# Mutational analysis of a minibinder against a UspA domain protein

The target was a UspA domain-containing protein from Aquificota. Its site was a largely helical surface, with adjoining loops, that mixed hydrophobic and charged side chains. All structures and binding effects reported here were computed, and none were measured.

Target sequence: MVKIQKILVNIDLTTSAVKAVEWGKTLASLSNAELILFYDMEEVKSVGDYANLFAFPVEVDLEEKTKEKVKKALERYLKDFEGKFKYEFFCCGKDNLSKYIQENNVDLAILSEKYMSAVSKISCPVLITK

Starting binder sequence: GKDEILSAITSIVSQILFVLLGAEFEVEATLNDDGSVTVKAKPLSDSKKSKNKKRIKKFIKKAIKKRIKIEYKLYILFEDDN

Structure prediction before any mutation:
Amino acid sequence: MVKIQKILVNIDLTTSAVKAVEWGKTLASLSNAELILFYDMEEVKSVGDYANLFAFPVEVDLEEKTKEKVKKALERYLKDFEGKFKYEFFCCGKDNLSKYIQENNVDLAILSEKYMSAVSKISCPVLITK
Amino acid sequence: GKDEILSAITSIVSQILFVLLGAEFEVEATLNDDGSVTVKAKPLSDSKKSKNKKRIKKFIKKAIKKRIKIEYKLYILFEDDN
Repeated sequence: MVKIQKILVNIDLTTSAVKAVEWGKTLASLSNAELILFYDMEEVKSVGDYANLFAFPVEVDLEEKTKEKVKKALERYLKDFEGKFKYEFFCCGKDNLSKYIQENNVDLAILSEKYMSAVSKISCPVLITK
Repeated sequence: GKDEILSAITSIVSQILFVLLGAEFEVEATLNDDGSVTVKAKPLSDSKKSKNKKRIKKFIKKAIKKRIKIEYKLYILFEDDN
């Protein structure tokens, strides 16, 4: 019998990300697993880089402000979740995700389609949401 | 393919809008007959967004052109309520 103690869900705050969070909540509740909510900081770094290049004004501490916005946006989806969860904010590329999964003994990863190319590097089962 | 490019555009636009505005948008990209792309962004919650739209559109166009080699003529439409 497979033991599931840690479930990682990537969030990108599109409509498909809401579905991924709901799948993660359901499976974590059924298995009494910790839910790890991962937000890829690559997009924040990209926006910051373009803002500098194009002289577009952005908030001071864009990374920290975005982390706060992500947590706030997810509150409504996590209100009914009674299990243990945490947020992870890291960057960038499939090697860092794969390394995190291996080093933290993640048992199941629920990822959006954009991570299909990373599946071969991931050391646990992967559920791809659409 | 064209579907992959349109999907990438919607993802990029949605994430830029979240990072800049802190709001979730439903984003749809369509290929027009003349080869240009129209991107429609509808907020998922009711909000009155009437400022900075021209600057944000220009930023999004520049960001997409930096990420995608093939130059597209892009039209960005915010679907404001009322």

The 82-residue binder engaged the site mainly through two helices. Each design mutated the baseline, meaning the best binder up to that point, and was compared with it.

## p.Gln15Met + p.Val19Ile

The binder bearing p.Gln15Met + p.Val19Ile was predicted to greatly underperform the baseline. In helix 1, Gln15 had rested against target Glu43, and Val19 against target Val44, Val47 and Leu62. The mutations removed a polar amide and enlarged a hydrophobic side chain. No reliable complex emerged, and their effects could not be separated.

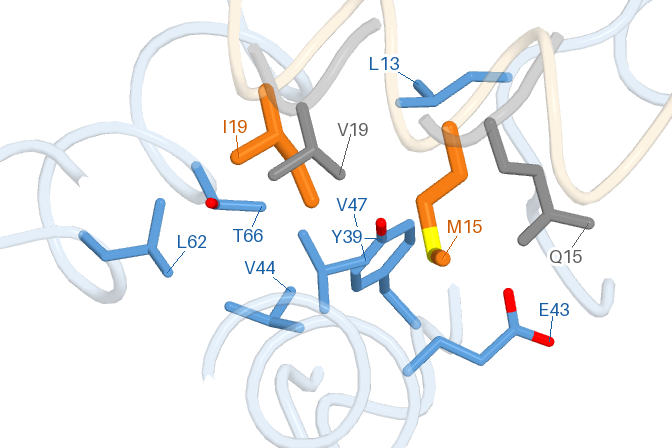
Binder p.Gln15Met and p.Val19Ile near target Glu43, Val44, Val47 and Leu62, with old side chains gray, new ones orange and target residues blue. The close-ups each come from a single predicted structure, whose polar contacts are dashed; the description keeps to bonds found in a majority of the models.

## p.Lys62Leu + p.Ala63Ser + p.Arg67Leu

For the p.Lys62Leu + p.Ala63Ser + p.Arg67Leu variant, predicted affinity fell sharply. In helix 2, Lys62 had touched target Phe54, while Ala63 and Arg67 lay against target Tyr50. Leucine could not reproduce the salt bridge from Arg67 to target Glu43, one possible reason that the binder's placement became uncertain.

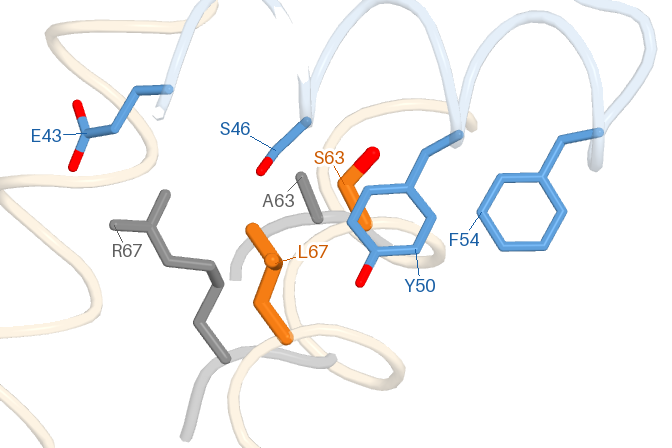
Binder p.Ala63Ser and p.Arg67Leu with target Glu43, Ser46, Tyr50 and Phe54.

## p.Leu20Phe + p.Glu24Asp + p.Phe59Met

With p.Leu20Phe + p.Glu24Asp + p.Phe59Met, the binder likely ranked far below the baseline, and no dependable pose was found. Leu20 had contacted target Val47 and Phe56, and loop residue Glu24 had paired with target Arg76. Phe59, in helix 2, had nestled among target Val47, Tyr50, Ala51, Phe54 and Phe56. Added bulk, a shorter acid or the lost ring could each have contributed.

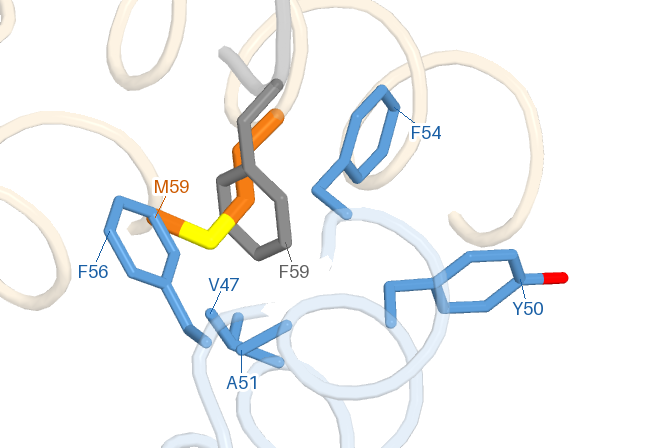
Binder p.Phe59Met with target Val47, Tyr50, Ala51, Phe54 and Phe56.

## p.Phe59Glu

The binder bearing p.Phe59Glu performed far worse than the baseline in the predictions and lacked a reliable pose. A carboxylate replaced the ring that had occupied the target's aromatic patch. Burying that charge without a partner was probably costly.

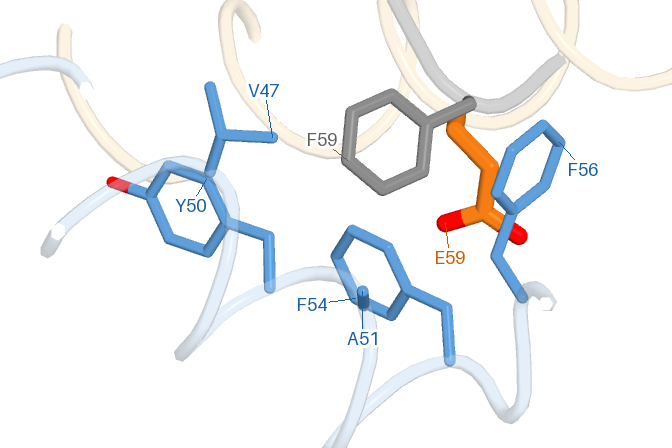
Binder p.Phe59Glu laid onto the earlier pose, with target Val47, Tyr50, Phe54 and Phe56.

## p.Val19Ile + p.Leu20Gly + p.Glu24Phe

For p.Val19Ile + p.Leu20Gly + p.Glu24Phe, computed affinity dropped steeply, and no convincing complex formed. Glycine removed the side chain facing target Val47 and Phe56 and may have destabilized helix 1. Phenylalanine could not maintain the salt bridge to target Arg76. No mutation could be blamed individually.

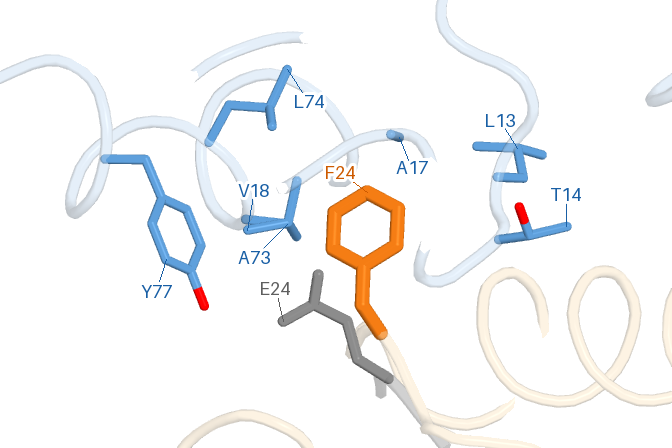
Binder p.Glu24Phe with target Leu13, Ala17, Val18, Ala73 and Leu74.

## p.Ile12Phe + p.Lys48Phe

With p.Ile12Phe + p.Lys48Phe, the binder likely ranked above the baseline, and both mutations were carried forward. Neither original residue had consistently touched the target. Phe12, in helix 1, now reached target Tyr50, whereas loop residue Phe48 still had no stable contact. Binder Arg55 and Ile56 gained target Phe56, and Arg67 hydrogen-bonded to target Ser46, although Phe59 lost target Val47. The new aromatic contact was a plausible but unisolated cause.

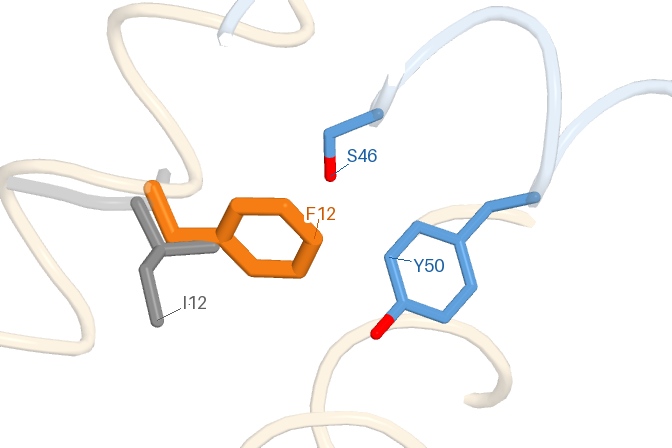
Binder p.Ile12Phe with target Ser46 and Tyr50.

## p.Ser14Tyr

The binder bearing p.Ser14Tyr was predicted to perform like the baseline and was not retained. Ser14, in helix 1, had only grazed target Leu13 and Thr14. Tyrosine leaned on that leucine and hydrogen-bonded to its backbone, yet these added contacts brought no evident benefit.

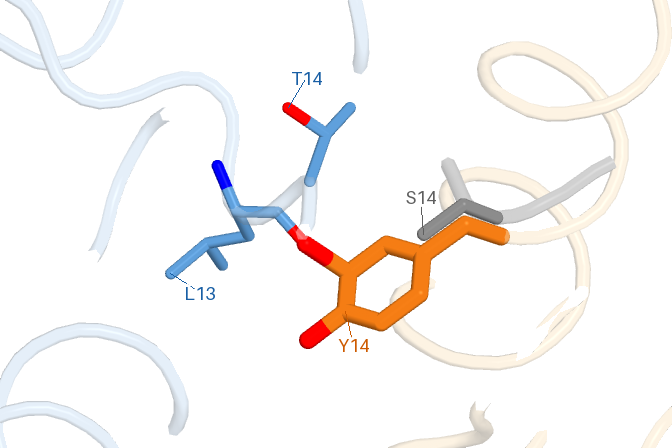
Binder p.Ser14Tyr with target Leu13 and Thr14.

## p.Arg67Gly

For the p.Arg67Gly variant, modelled affinity fell far below the baseline, with no trustworthy pose. Arg67 had engaged target Glu43, Ser46 and Tyr50 through charge, hydrogen bonding and packing, respectively. Glycine offered none of these and may also have loosened helix 2.

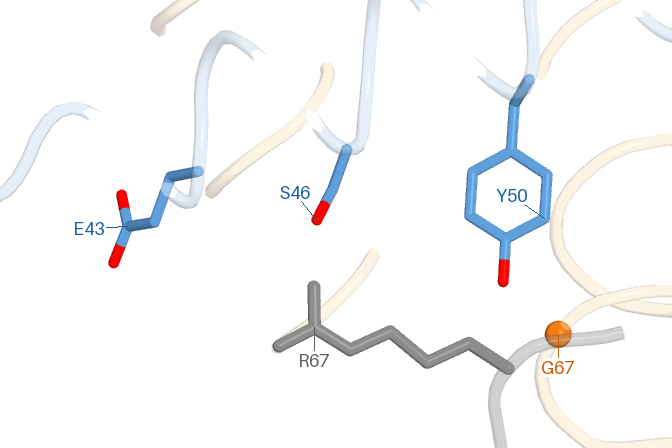
Binder p.Arg67Gly with target Glu43, Ser46 and Tyr50.

## p.Gln15Asn + p.Leu21Met + p.Ala63Gly

With p.Gln15Asn + p.Leu21Met + p.Ala63Gly, the binder likely ranked far lower and could not be placed reliably. In this baseline, Gln15 hydrogen-bonded to target Tyr39 and the backbone of target Asp12, which the shorter asparagine might not reach. Glycine removed the methyl group against target Tyr50. Leu21 had made no persistent contact.

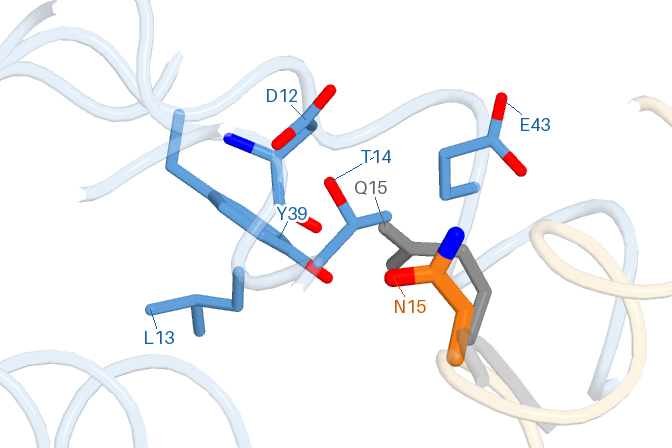
Binder p.Gln15Asn laid onto the earlier pose, with target Asp12, Tyr39 and Glu43.

## p.Val19Ile

The binder bearing p.Val19Ile alone was predicted to outperform the baseline and replaced it. Isoleucine preserved the contacts with target Val44, Val47 and Leu62 and the backbone hydrogen bond to target Lys69, while also reaching target Glu43. Binder Phe59 regained target Val47, among other small shifts. The extra carbon probably improved the fit, suggesting that the earlier losses involving Ile19 reflected its companion mutations or the older baseline.

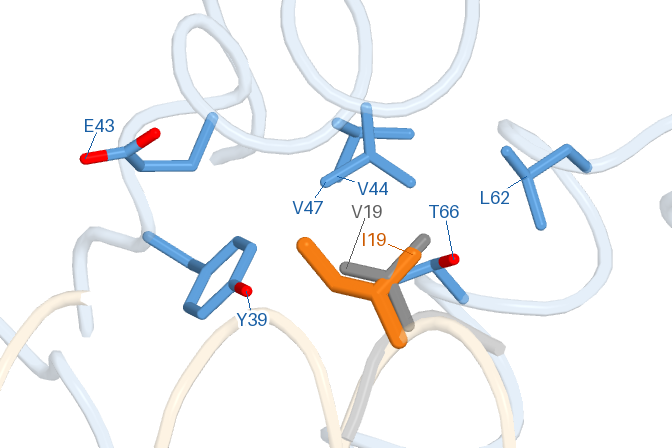
Binder p.Val19Ile with target Glu43, Val44, Val47 and Leu62.

## p.Val39Ile

For p.Val39Ile, predicted affinity stayed level, and the baseline was kept. Neither side chain at this position in strand 2 made lasting target contact, consistent with a neutral change.

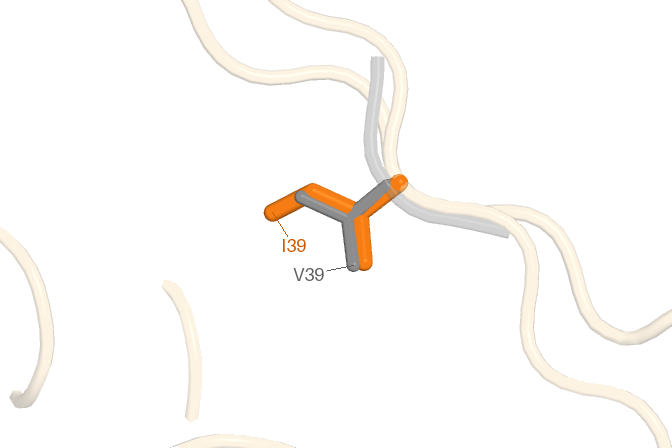
Binder p.Val39Ile, with no target residue close enough to draw.

## p.Phe12Met + p.Gln15Ala + p.Arg67Glu

With p.Phe12Met + p.Gln15Ala + p.Arg67Glu, the binder likely ranked below the baseline. Met12 kept target Tyr50 but lost target Glu43, which Ala15 only brushed. Glu67 still hydrogen-bonded to target Tyr50 but gave up the interactions with target Glu43 and Ser46. Weaker packing and charge repulsion around that target glutamate were both plausible causes.

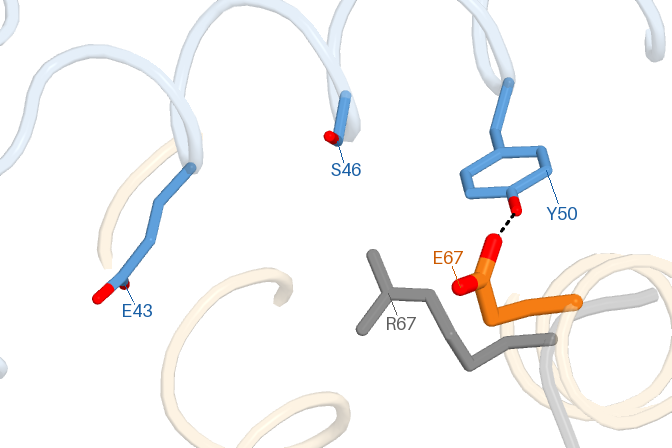
Binder p.Arg67Glu with target Glu43, Ser46 and Tyr50.

## p.Ser14Asn + p.Ile16Tyr + p.Phe59Tyr

The binder bearing p.Ser14Asn + p.Ile16Tyr + p.Phe59Tyr underperformed the baseline in the predictions. Asn14 touched target Thr14. Tyr16 extended from helix 1 to target Ser46, Val47 and Tyr50, where isoleucine had barely reached. Tyr59 exchanged packing against target Val47 for a hydrogen bond to its backbone. Meanwhile, binder Phe12 lost target Tyr50 and Arg67 lost its hydrogen bond there, suggesting that the newcomers displaced useful interactions.

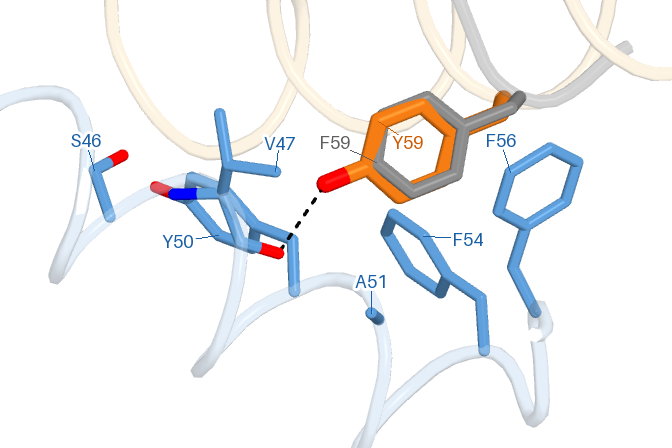
Binder p.Phe59Tyr with target Val47, Tyr50, Ala51, Phe54 and Phe56.

## p.Phe59Trp

For p.Phe59Trp, predicted affinity fell steeply. Tryptophan stayed against target Tyr50, Ala51, Phe54 and Phe56 but lost target Val47. Binder Phe12 also left target Glu43, and Arg55 left target Pro57. The larger ring may have shifted the binder, although these modest changes did not fully explain the drop.

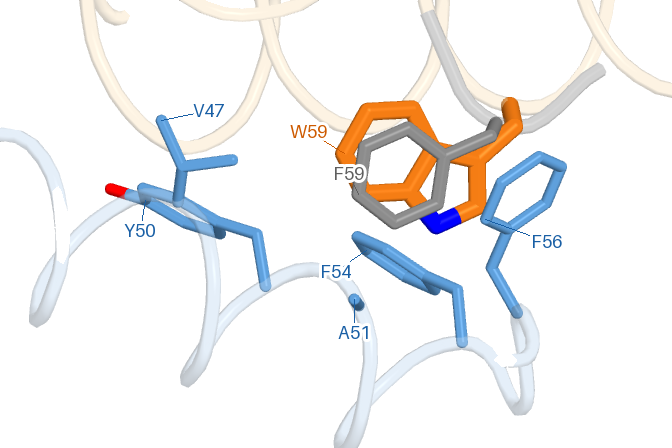
Binder p.Phe59Trp with target Val47, Tyr50, Ala51, Phe54 and Phe56.

## p.Phe12Ile + p.Ile19Phe

With p.Phe12Ile + p.Ile19Phe, the binder likely ranked far below the baseline and had no well-defined pose. The reversion removed the ring against target Glu43 and Tyr50. Because earlier binders had docked with Ile12, crowding of Phe19 among target Val44, Val47 and Leu62 seemed the likelier cause.

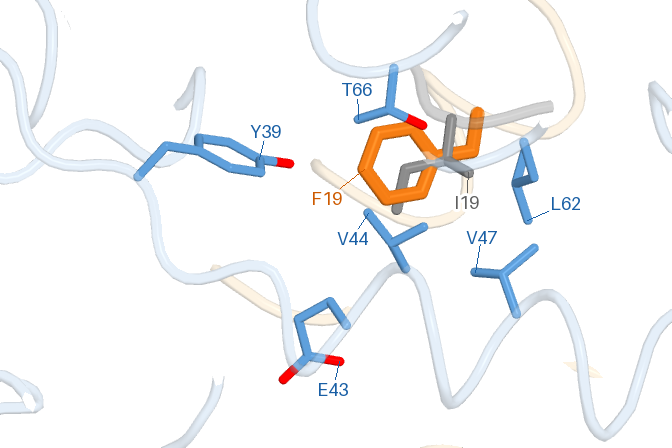
Binder p.Ile19Phe with target Glu43, Val44, Val47 and Leu62.

## p.Ile5Leu + p.Glu24Phe + p.Lys51Tyr

The binder bearing p.Ile5Leu + p.Glu24Phe + p.Lys51Tyr was predicted to outperform the baseline and became the new one. Position 24 traded its salt bridge with target Arg76 for packing against target Leu13, Thr14, Ala17, Val18, Ala73 and Leu74. Binder Ser11 also gained a hydrogen bond to target Lys114. Positions 5 and 51 had no stable contacts before or after.

Covering this mostly nonpolar patch may have outweighed the lost ion pair, but Phe24 was never tested alone. Its earlier, poorly ranked appearance had been alongside Gly20 on the starting binder.

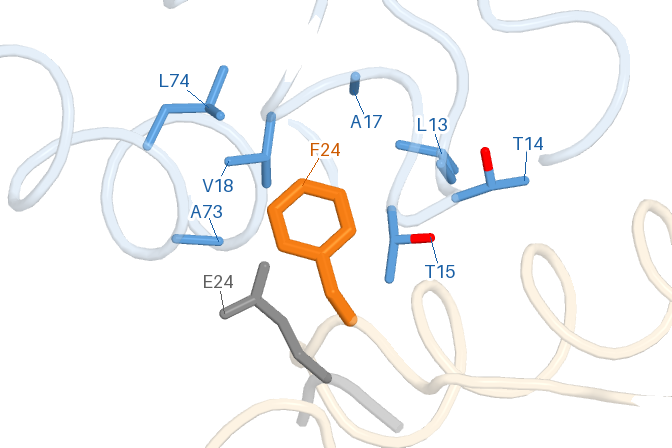
Binder p.Glu24Phe with target Leu13, Thr14, Ala17, Val18, Ala73 and Leu74.

## p.Phe25Tyr + p.Leu44Glu + p.Arg55Ser

For p.Phe25Tyr + p.Leu44Glu + p.Arg55Ser, computed affinity stayed level, and the baseline was retained. Tyr25, in strand 1, only skimmed target Thr15, as phenylalanine had. Loop residue Glu44 lost that threonine and Ser55 lost target Pro57, while binder Tyr51 gained target Phe56. The lost contacts were apparently minor or compensated.

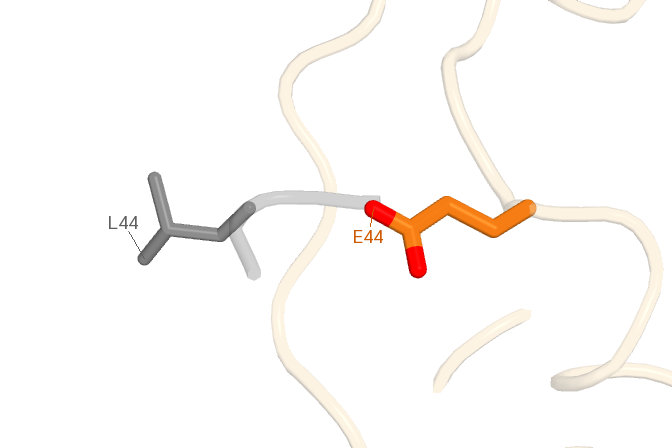
Binder p.Leu44Glu, with the old binder laid onto the new pose and no target residue close enough to draw.

## The best design and the target's preferences

The best design carried p.Ile5Leu + p.Ile12Phe + p.Val19Ile + p.Glu24Phe + p.Lys48Phe + p.Lys51Tyr. It was predicted to bind far better than the starting binder, with a confidently modelled interface.

Final binder sequence: GKDELLSAITSFVSQILFILLGAFFEVEATLNDDGSVTVKAKPLSDSFKSYNKKRIKKFIKKAIKKRIKIEYKLYILFEDDN

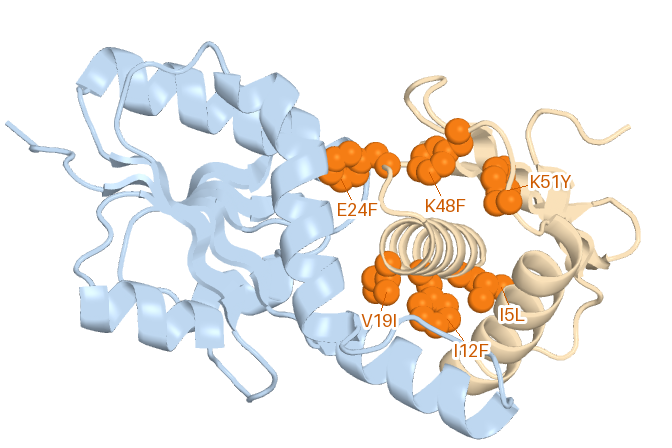
The final complex, with the target pale blue, the binder pale orange and side chains differing from the start as orange spheres.

The predictions favored closely fitted hydrophobic side chains. Single mutations supported binder Phe59 in the target's aromatic patch and Ile19 against target Val44, Val47 and Leu62. They also supported Arg67 over glycine beside target Glu43, Ser46 and Tyr50. Combined mutations suggested phenylalanine at binder position 12, against target Tyr50, and at position 24, over target Leu13, Ala17, Val18, Ala73 and Leu74. Binder Phe18 contacted target Leu13, Lys69, Val70 and Ala73 but was never varied.

The predictions disfavored glutamate or tryptophan at binder position 59 and glycine in the contacting helices. On less direct evidence, they also argued against phenylalanine at position 19, an acid at position 67 and replacement of Gln15. They favored additional contacts mainly where these suited the target's local shape and chemistry and left the central interactions largely intact.